# Redesigning a minibinder for a protein adenylyltransferase

The target is a protein adenylyltransferase from Actinomycetota.

Target sequence: MSWDKYVDANGVLRNLLGITDANRLSEAEADFTRRRIRELEVHPVQGEFDIAHLQAIHRYIAQDLVSWAGELRDVNIAKQQMFCPVGNLRSYADEIFRRLATHKFLQGLSREEFISRLTSFYGDVNALHPFREFNGRTQRVFFSQLAHNASSHIAWDRLKPEQNISASVASFGGQETLMRMMFDRLIDPWVT

Starting minibinder: MPFDFLKQYDKAFERLYERYLRDPDSLTPEERRRIEDFQRKAREFARENGLLDDDGHINSFPRR

Predicted starting complex, target first:
Amino acid sequence: MSWDKYVDANGVLRNLLGITDANRLSEAEADFTRRRIRELEVHPVQGEFDIAHLQAIHRYIAQDLVSWAGELRDVNIAKQQMFCPVGNLRSYADEIFRRLATHKFLQGLSREEFISRLTSFYGDVNALHPFREFNGRTQRVFFSQLAHNASSHIAWDRLKPEQNISASVASFGGQETLMRMMFDRLIDPWVT
Amino acid sequence: MPFDFLKQYDKAFERLYERYLRDPDSLTPEERRRIEDFQRKAREFARENGLLDDDGHINSFPRR
């Protein structure tokens, strides 16, 4: 896999901190994004739950780390059979988010229907993979805001990493049941 | 073949996985190993195919 313009000669992601060691960069990514995500928990990025809203969240989360924060990728991802080709990225994103709007941003659904549609849309955005990096964090924040707007809460703190990885991989392989089970354990009513 | 490890994914496994999520202490050691084996293979698959690290490297899940 070659991300020529996004990585340096050693394959380390180019960044605003001047870090060239992969382990140091990984630590900085975790630290800086965690701080920005905590800020968004208090003061969410405002938006209309479209691709621009997802981009605005990405911009906020990654602003300390990369110059392309908020920008859709302009390269294919290695092993791209699982991810949207760059040439289709905008049109697939438009289709996904148009459907989300058609479904009234998952508002007014029973818990069972909310989980079912959330599972489908979450998997669609997973497969879209619209940014070079930080897709998972951005996506989780986006869907947390969406759930809140639909009077639901996603308790991500109940989710173990292995469960998320297993559900996501099965979803790429066409098996949504594990992801639906995952969300069934995470969804609570939103208490204001 | 991509997703070869999903060939073992059937309805019996789904029921075991549901029990794992709901009541993990009810699993026998053999049942727990089956879950752990599936999770390990999924992580290996994700790493090999660029799925794992949209949050960084291995074990990049946000702390909270």

Every structure and outcome here is a computed prediction, with no experimental confirmation.

## The second and third helices

Problem: Does the F38K, R64L candidate show higher predicted affinity than its parent, the starting design?

Solution: No, diminished, so the parent stays. Phe38, in the binder's third helix, rests against target Ser166 and Leu178. Lysine holds neither, and binder Ala42 also loses Ser166. The binder's last residue makes no lasting contact as arginine or leucine, so the likelier cause is trading a hydrophobic ring for a charge at position 38.

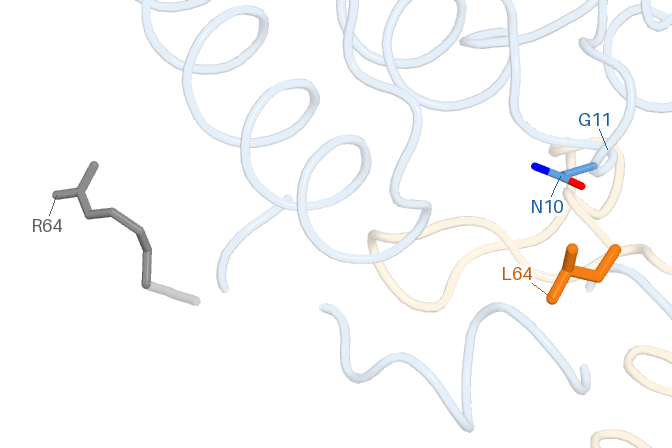
R64L near target Asn10 and Gly11, with the old binder overlaid on the new pose; old side chains are gray, new ones orange and target residues blue. Dashes in these pictures mark polar contacts in a single prediction; the description keeps to bonds found in a majority of the models.

Problem: How would Y17T and E18W change modelled engagement with the target?

Solution: They weaken it greatly and are dropped. In the second helix, Thr17 keeps tyrosine's contact with target Leu178 and adds Met181, which Trp18 touches just as glutamate did. Farther off, binder Leu51 loses target Phe172 while binder His57 gains target Asn164. These contacts hardly explain so large a loss, though threonine may fill the space less well than a ring.

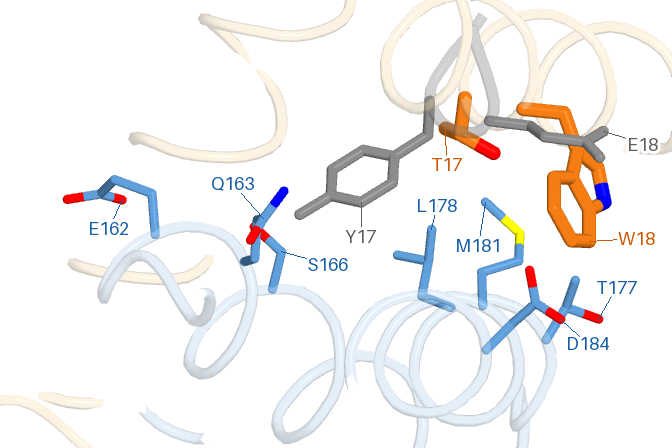
Y17T and E18W beside target Ser166, Leu178 and Met181.

Problem: Is N49R with L51M predicted to be better, worse or a tie?

Solution: A tie, leaving the parent in place. At the end of the third helix, Arg49 keeps asparagine's contact with target Met82 but loses Lys79. In the following loop, Met51 retains leucine's hold on target Phe83 and Phe172, although both it and binder Phe45 let go of Met82. Methionine seems an adequate hydrophobic substitute here.

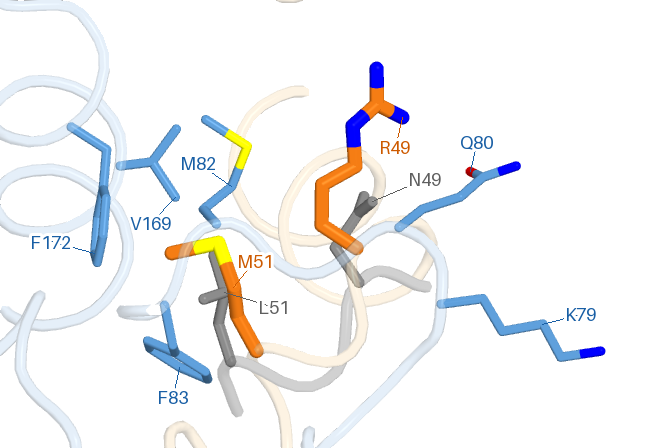
N49R and L51M near target Lys79, Met82, Phe83 and Phe172.

Problem: What is the predicted effect of Y17V, R22W, D54Y and R63E on binding?

Solution: Strongly unfavourable, and none is kept. Val17 touches target Leu178 and Met181, and Trp22 leans on target Arg185, which arginine only grazed. Loop positions 54 and 63 stay unengaged. The binder shifts, separating its Phe3 from target Met82 and its Asn49 from target Lys79. Losing the ring at 17 is again a suspect, but it is not isolated.

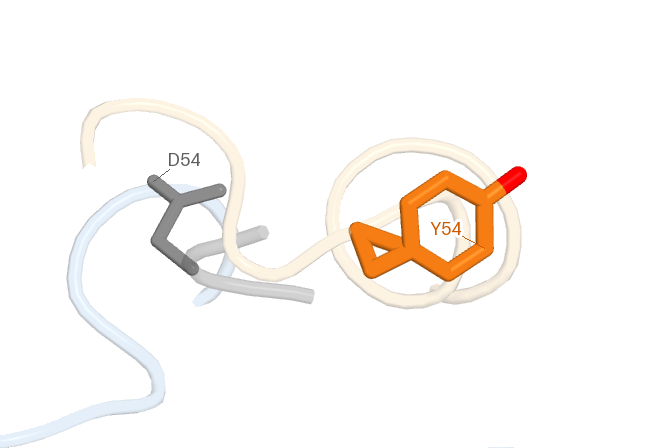
D54Y, with the old binder overlaid and no target residue close enough to draw.

## The loops and the helical face

Problem: What binding outcome is expected from Y9I and F61V?

Solution: Improved binding, and this candidate becomes the parent. Ile9, in the loop after the first helix, preserves tyrosine's contacts with target Gln175 and Leu178. In the C-terminal tail, Val61 settles against target Leu159 and Pro161, where phenylalanine had no stable partner. Binder Glu14 also gains target Met181, while binder Asn49 loses target Lys79. A compact hydrophobe may seat the tail better, though either change could be responsible.

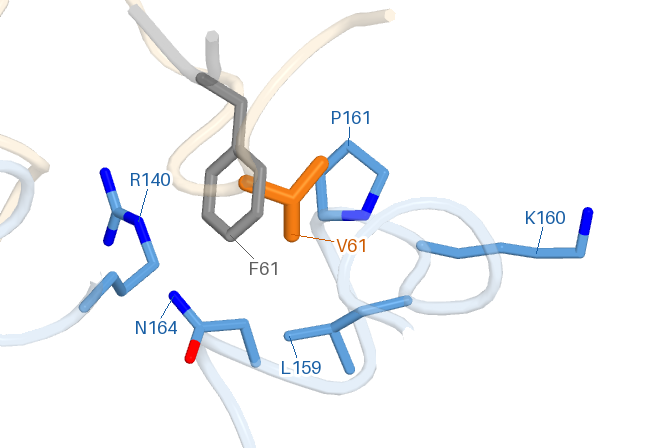
F61V beside target Leu159 and Pro161.

Problem: Do E14D, F38V, F45Y and A46L enhance predicted affinity over the parent?

Solution: No, it is sharply diminished, and the parent stands. Binder Glu14 had hydrogen-bonded to target Thr177. Along the third helix, Phe38 had covered target Ser166 and Leu178, Phe45 had covered Met82 and Val169, and Ala46 had skimmed Ile165 and Val169. The candidate cannot be placed reliably, so its new contacts are unknown. Shrinking one hydrophobic anchor while enlarging nearby residues plausibly spoils the fit.

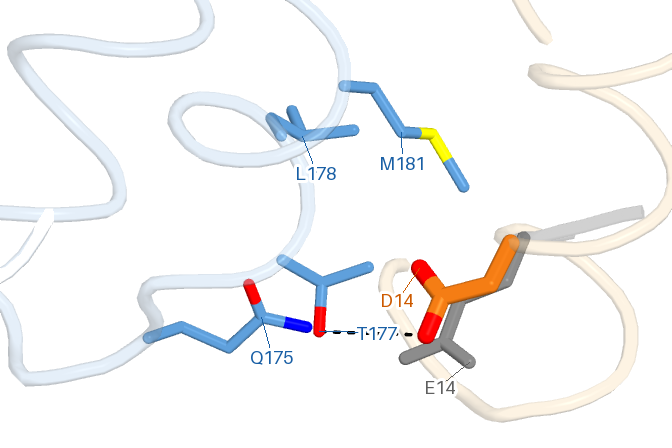
E14D near target Thr177 and Met181.

Problem: How would Y17W and N59D alter predicted engagement?

Solution: They leave it about the same and are not adopted. The broader Trp17 ring adds target Ser166 to tyrosine's partners, Leu178 and Met181. In the tail, Asp59 gives up asparagine's contact with target Pro161 and only brushes Arg140 and Leu159. Binder Phe5 also loses target Val169, so gains and losses may cancel.

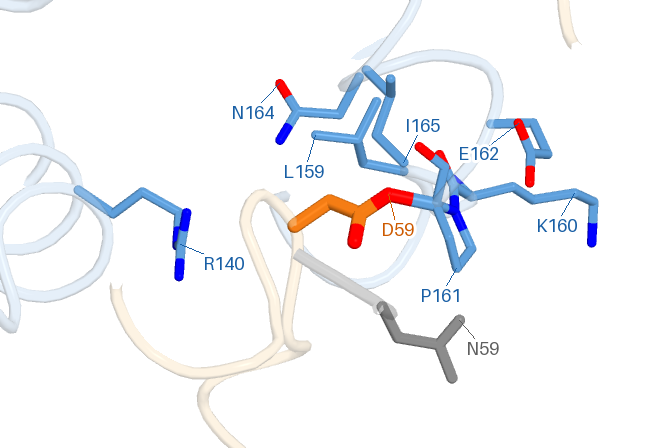
N59D near target Arg140, Leu159 and Pro161, with the old binder overlaid.

Problem: Does the computed ranking make I58V, S60N, P62M and R64K better, worse or a tie?

Solution: A tie, so the parent continues. Val58 meets target Leu159 and Asn164, where isoleucine grazed Ile165. Asn60 trades serine's backbone hydrogen bond to target Arg140 for contact with Arg34. Met62 abandons proline's contact with Arg140 and just reaches target Trp156, while Lys64 loses a faint touch on target Asp157. The tail appears able to swap partners at little cost.

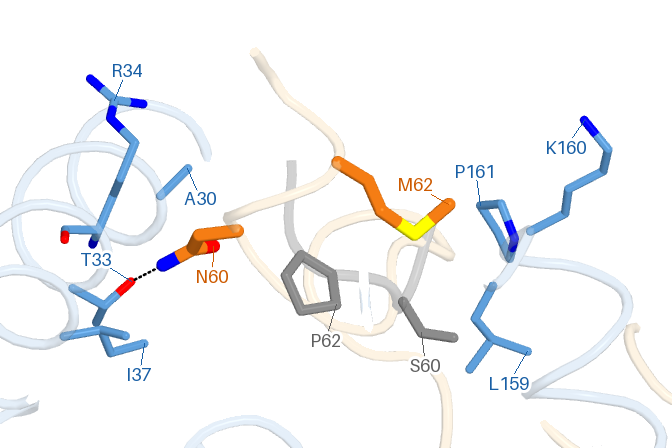
S60N and P62M near target Arg34, Leu159 and Pro161, with the old binder overlaid.

Problem: How are Y17W and N49R predicted to affect binding?

Solution: The effect is neutral, and the parent is retained. Trp17 again adds target Ser166, and binder Phe5 again leaves target Val169. Arg49 lies against target Gln80 and Met82, whereas asparagine only skimmed Lys79 and Gln80. The binder shifts, and the extra contact brings no clear benefit.

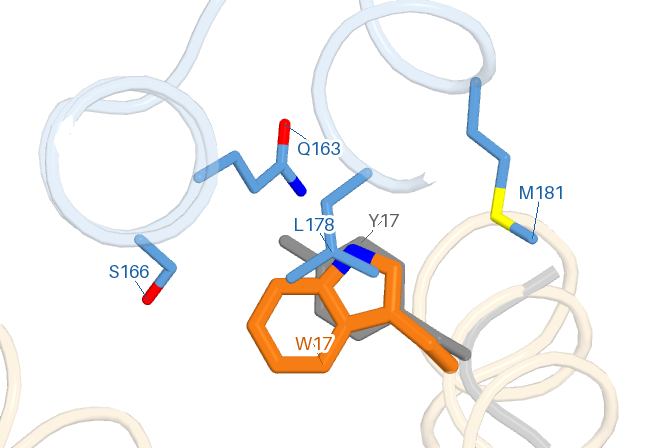
Y17W beside target Ser166, Leu178 and Met181.

Problem: What is the modelled binding outcome of E14Y, Y17V, E18I and V61Y?

Solution: Severely impaired binding, so all are discarded. Tyr14 still touches target Thr177 but loses glutamate's hydrogen bond and its Met181 contact. Val17 and Ile18 keep their predecessors' partners. Tyr61 leaves target Leu159 and Pro161 to hydrogen-bond with Arg140. Binder Tyr20 loses target Gln163, and binder Leu21 loses target Met181 and its backbone bond to Arg185. The second helix seems less well seated, though no single change can be blamed.

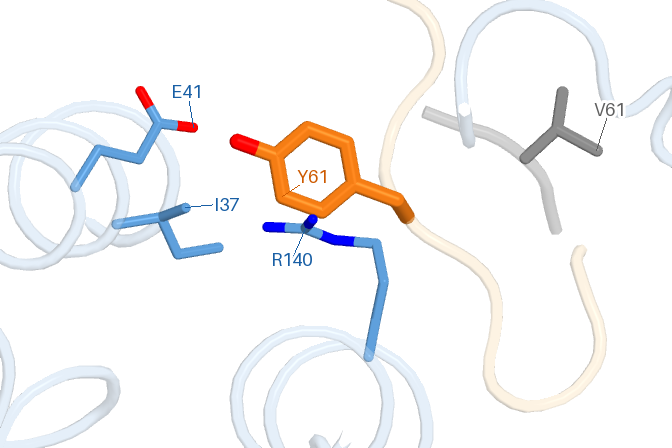
V61Y near target Ile37, Glu41 and Arg140, with the old binder overlaid.

Problem: Is affinity predicted to rise with Y17W, N49R, L51M and D54P?

Solution: No, it is comparable, and the parent holds. Trp17 adds target Ser166, and Arg49 hydrogen-bonds to target Gln80 and touches Met82. However, Met51 only grazes target Phe83 and Val169, where leucine sat against Met82, Phe83 and Phe172, and binder Phe5 loses Val169. Pro54, just reaching target Ser26, removes a like-charge approach to target Glu133 but also a backbone bond to Arg137. These trades may offset each other.

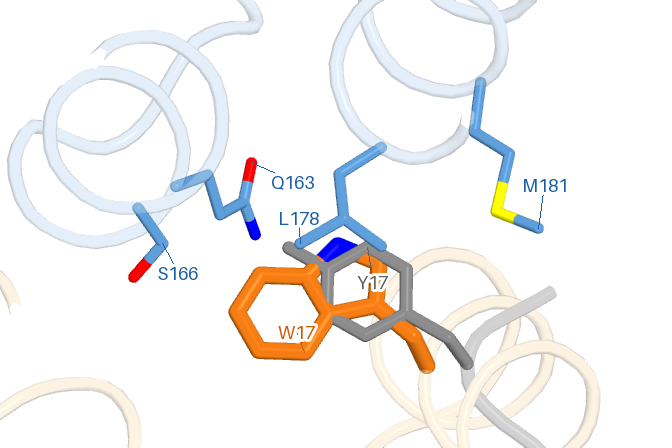
Y17W among target Gln163, Ser166, Leu178 and Met181.

Problem: How would N49R and N59D change computed engagement?

Solution: They leave it essentially unchanged and are not carried forward. Arg49 again meets target Gln80 and Met82. Asp59 leaves target Pro161, forms a salt bridge with Arg137, and hydrogen-bonds to the backbone of Asn135, Gly136 and Arg137. That site suits a carboxylate, but the cost of stripping water from these polar groups may absorb the gain.

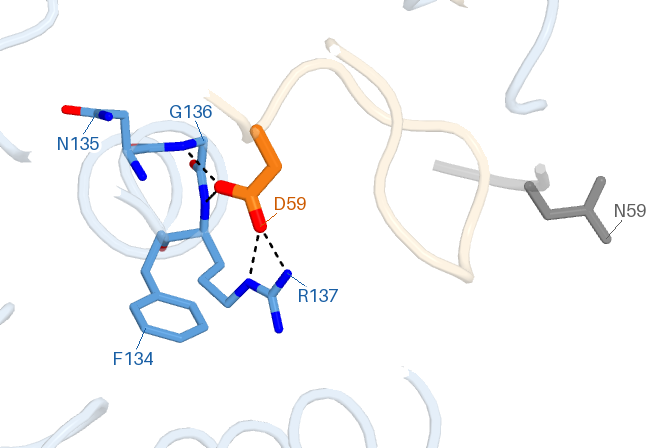
N59D beside target Asn135, Gly136 and Arg137, with the old binder overlaid.

## The N-terminal region and neighbouring contacts

Problem: Is the F3L, E14L, Y17W, N59D candidate predicted to be better, worse or a tie?

Solution: Better, and it becomes the parent. Near the N-terminus, Leu3 keeps target Met82 but loses phenylalanine's contacts with Phe172 and Gly173. Leu14 gives up the hydrogen bond to target Thr177 while still touching Thr177 and Met181. Trp17 gains target Ser166 and loses Met181, and Asp59 moves from target Pro161 to the edge of Gly136. Binder Phe5 and Ile9 lose target Val169 and Leu178, respectively.

Y17W with N59D tied earlier, which points to F3L, E14L or their interplay with that pair. Leucine plausibly suits Met181 better than a charged glutamate does.

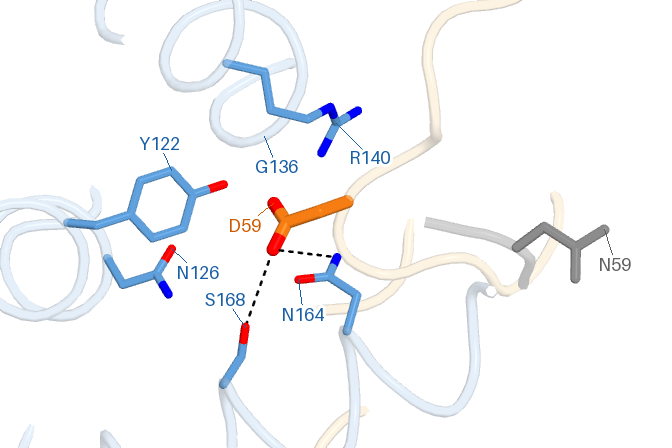
N59D near target Gly136, Arg140 and Asn164, with the old binder overlaid.

Problem: What effect on binding is expected from P2Y, L6Y, Q39R and D59F?

Solution: A strongly unfavourable one, so the parent stays. Position 2 remains unengaged, and Arg39 touches target Glu162 as glutamine did. In the first helix, Tyr6 keeps leucine's partners, target Ala170 and Gly173, and hydrogen-bonds to the backbone of Val169 and Gly173. Phe59 nestles among target Asn126, His129, Gly136 and Phe172, with a backbone bond to His129. Binder Phe5 regains Val169 and binder Arg63 pairs with target Glu29, though binder Tyr20 loses target Gln163. These mostly added contacts do not explain the decline.

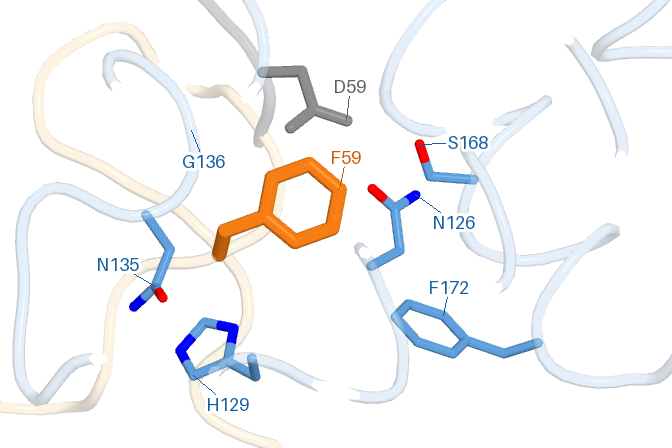
D59F among target Asn126, His129, Gly136 and Phe172, with the old binder overlaid.

## The third helix and its surroundings

Problem: What binding outcome is predicted for R43Q and F45P?

Solution: Impaired binding, and neither is kept. Arg43's salt bridge to target Glu162 disappears, leaving glutamine to graze Ile165. Phe45 had covered target Gln80, Met82 and Val169, whereas proline scarcely reaches Val169 and may distort the helix. Binder Asn49 gains target Phe83, apparently too little compensation. Either change could account for the loss.

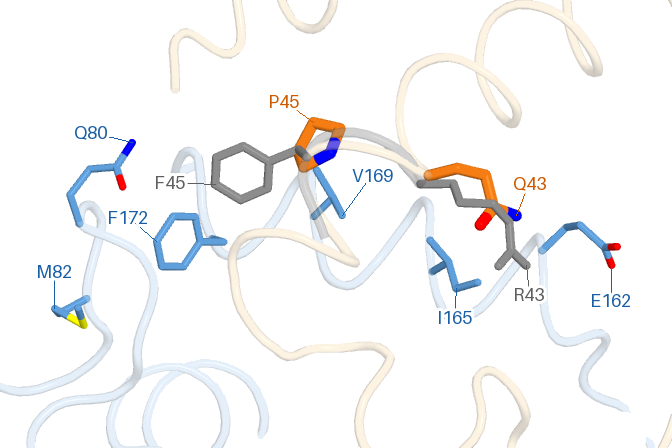
R43Q and F45P near target Met82, Glu162, Ile165 and Val169.

Problem: Do A42Y and F45W enhance modelled affinity?

Solution: No, it is greatly diminished, and the parent remains. Binder Ala42 and Phe45, a helical turn apart, both sat against target Val169. With both enlarged, no trustworthy binding arrangement emerges. Crowding is a reasonable inference, especially where a tyrosine ring replaces alanine's methyl group.

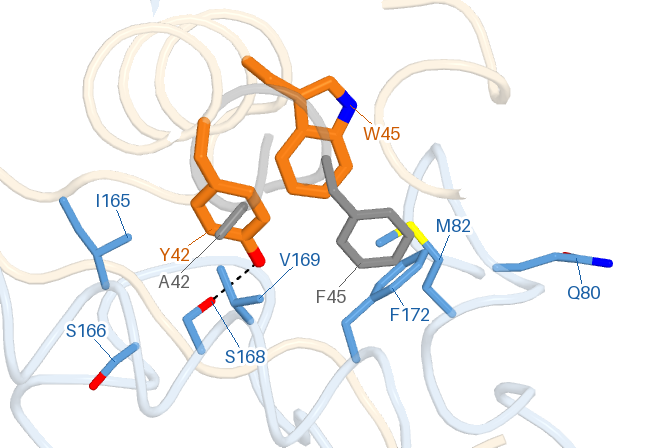
A42Y and F45W near target Met82, Ser166 and Val169.

Problem: How would W17F, Q39A, L51M and I58V change predicted engagement?

Solution: They leave it about level and are not adopted. Phe17 keeps target Ser166 and Leu178, Ala39 keeps Glu162, and Met51 keeps Phe83 and Phe172. Val58 loses isoleucine's contact with target Ile165. Meanwhile, binder Ile9 and Phe13 reach target Leu178, and binder Tyr20 gains a backbone bond to target Gln163. Preserving aromatic and hydrophobic character seems sufficient here.

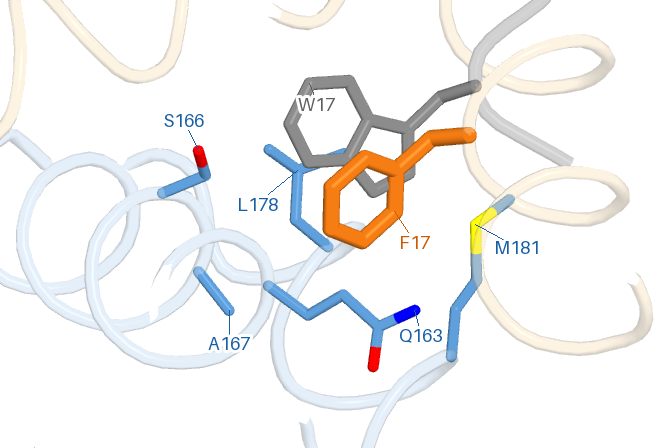
W17F beside target Ser166, Leu178 and Met181.

## The full interface

The best design overall carries F3L, Y9I, E14L, Y17W, N59D and F61V. It is predicted to bind better than the start, with a confidently modelled interface.

Final sequence: MPLDFLKQIDKAFLRLWERYLRDPDSLTPEERRRIEDFQRKAREFARENGLLDDDGHIDSVPRR

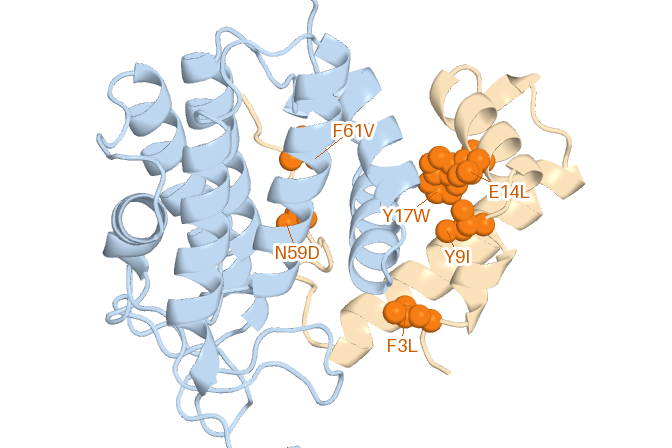
The final complex, with the target pale blue, the binder pale orange and side chains that differ from the start as orange spheres.

## What this target wants

The predictions favor a mostly hydrophobic face, although changes always came in groups, so preferences at single positions are inferences. Binder Phe38 and an aromatic residue at 17 cover target Ser166 and Leu178, while Leu14 and Leu21 lie against target Met181. A small Ala42 and the ring of Phe45 fit around target Val169. Leucine or methionine at 51 meets target Phe83 and Phe172, and Arg43 complements target Glu162. Aliphatic residues at binder positions 3, 9 and 61 accompany the improvements.

The predictions disfavor candidates with threonine or valine at 17, lysine or valine at 38, proline at 45, or enlarged side chains at 42 and 45 together. Extra polar contacts from positions 49 and 59 bring no clear predicted gain, so preserving the fit of the helices looks more useful than adding contacts around their edges.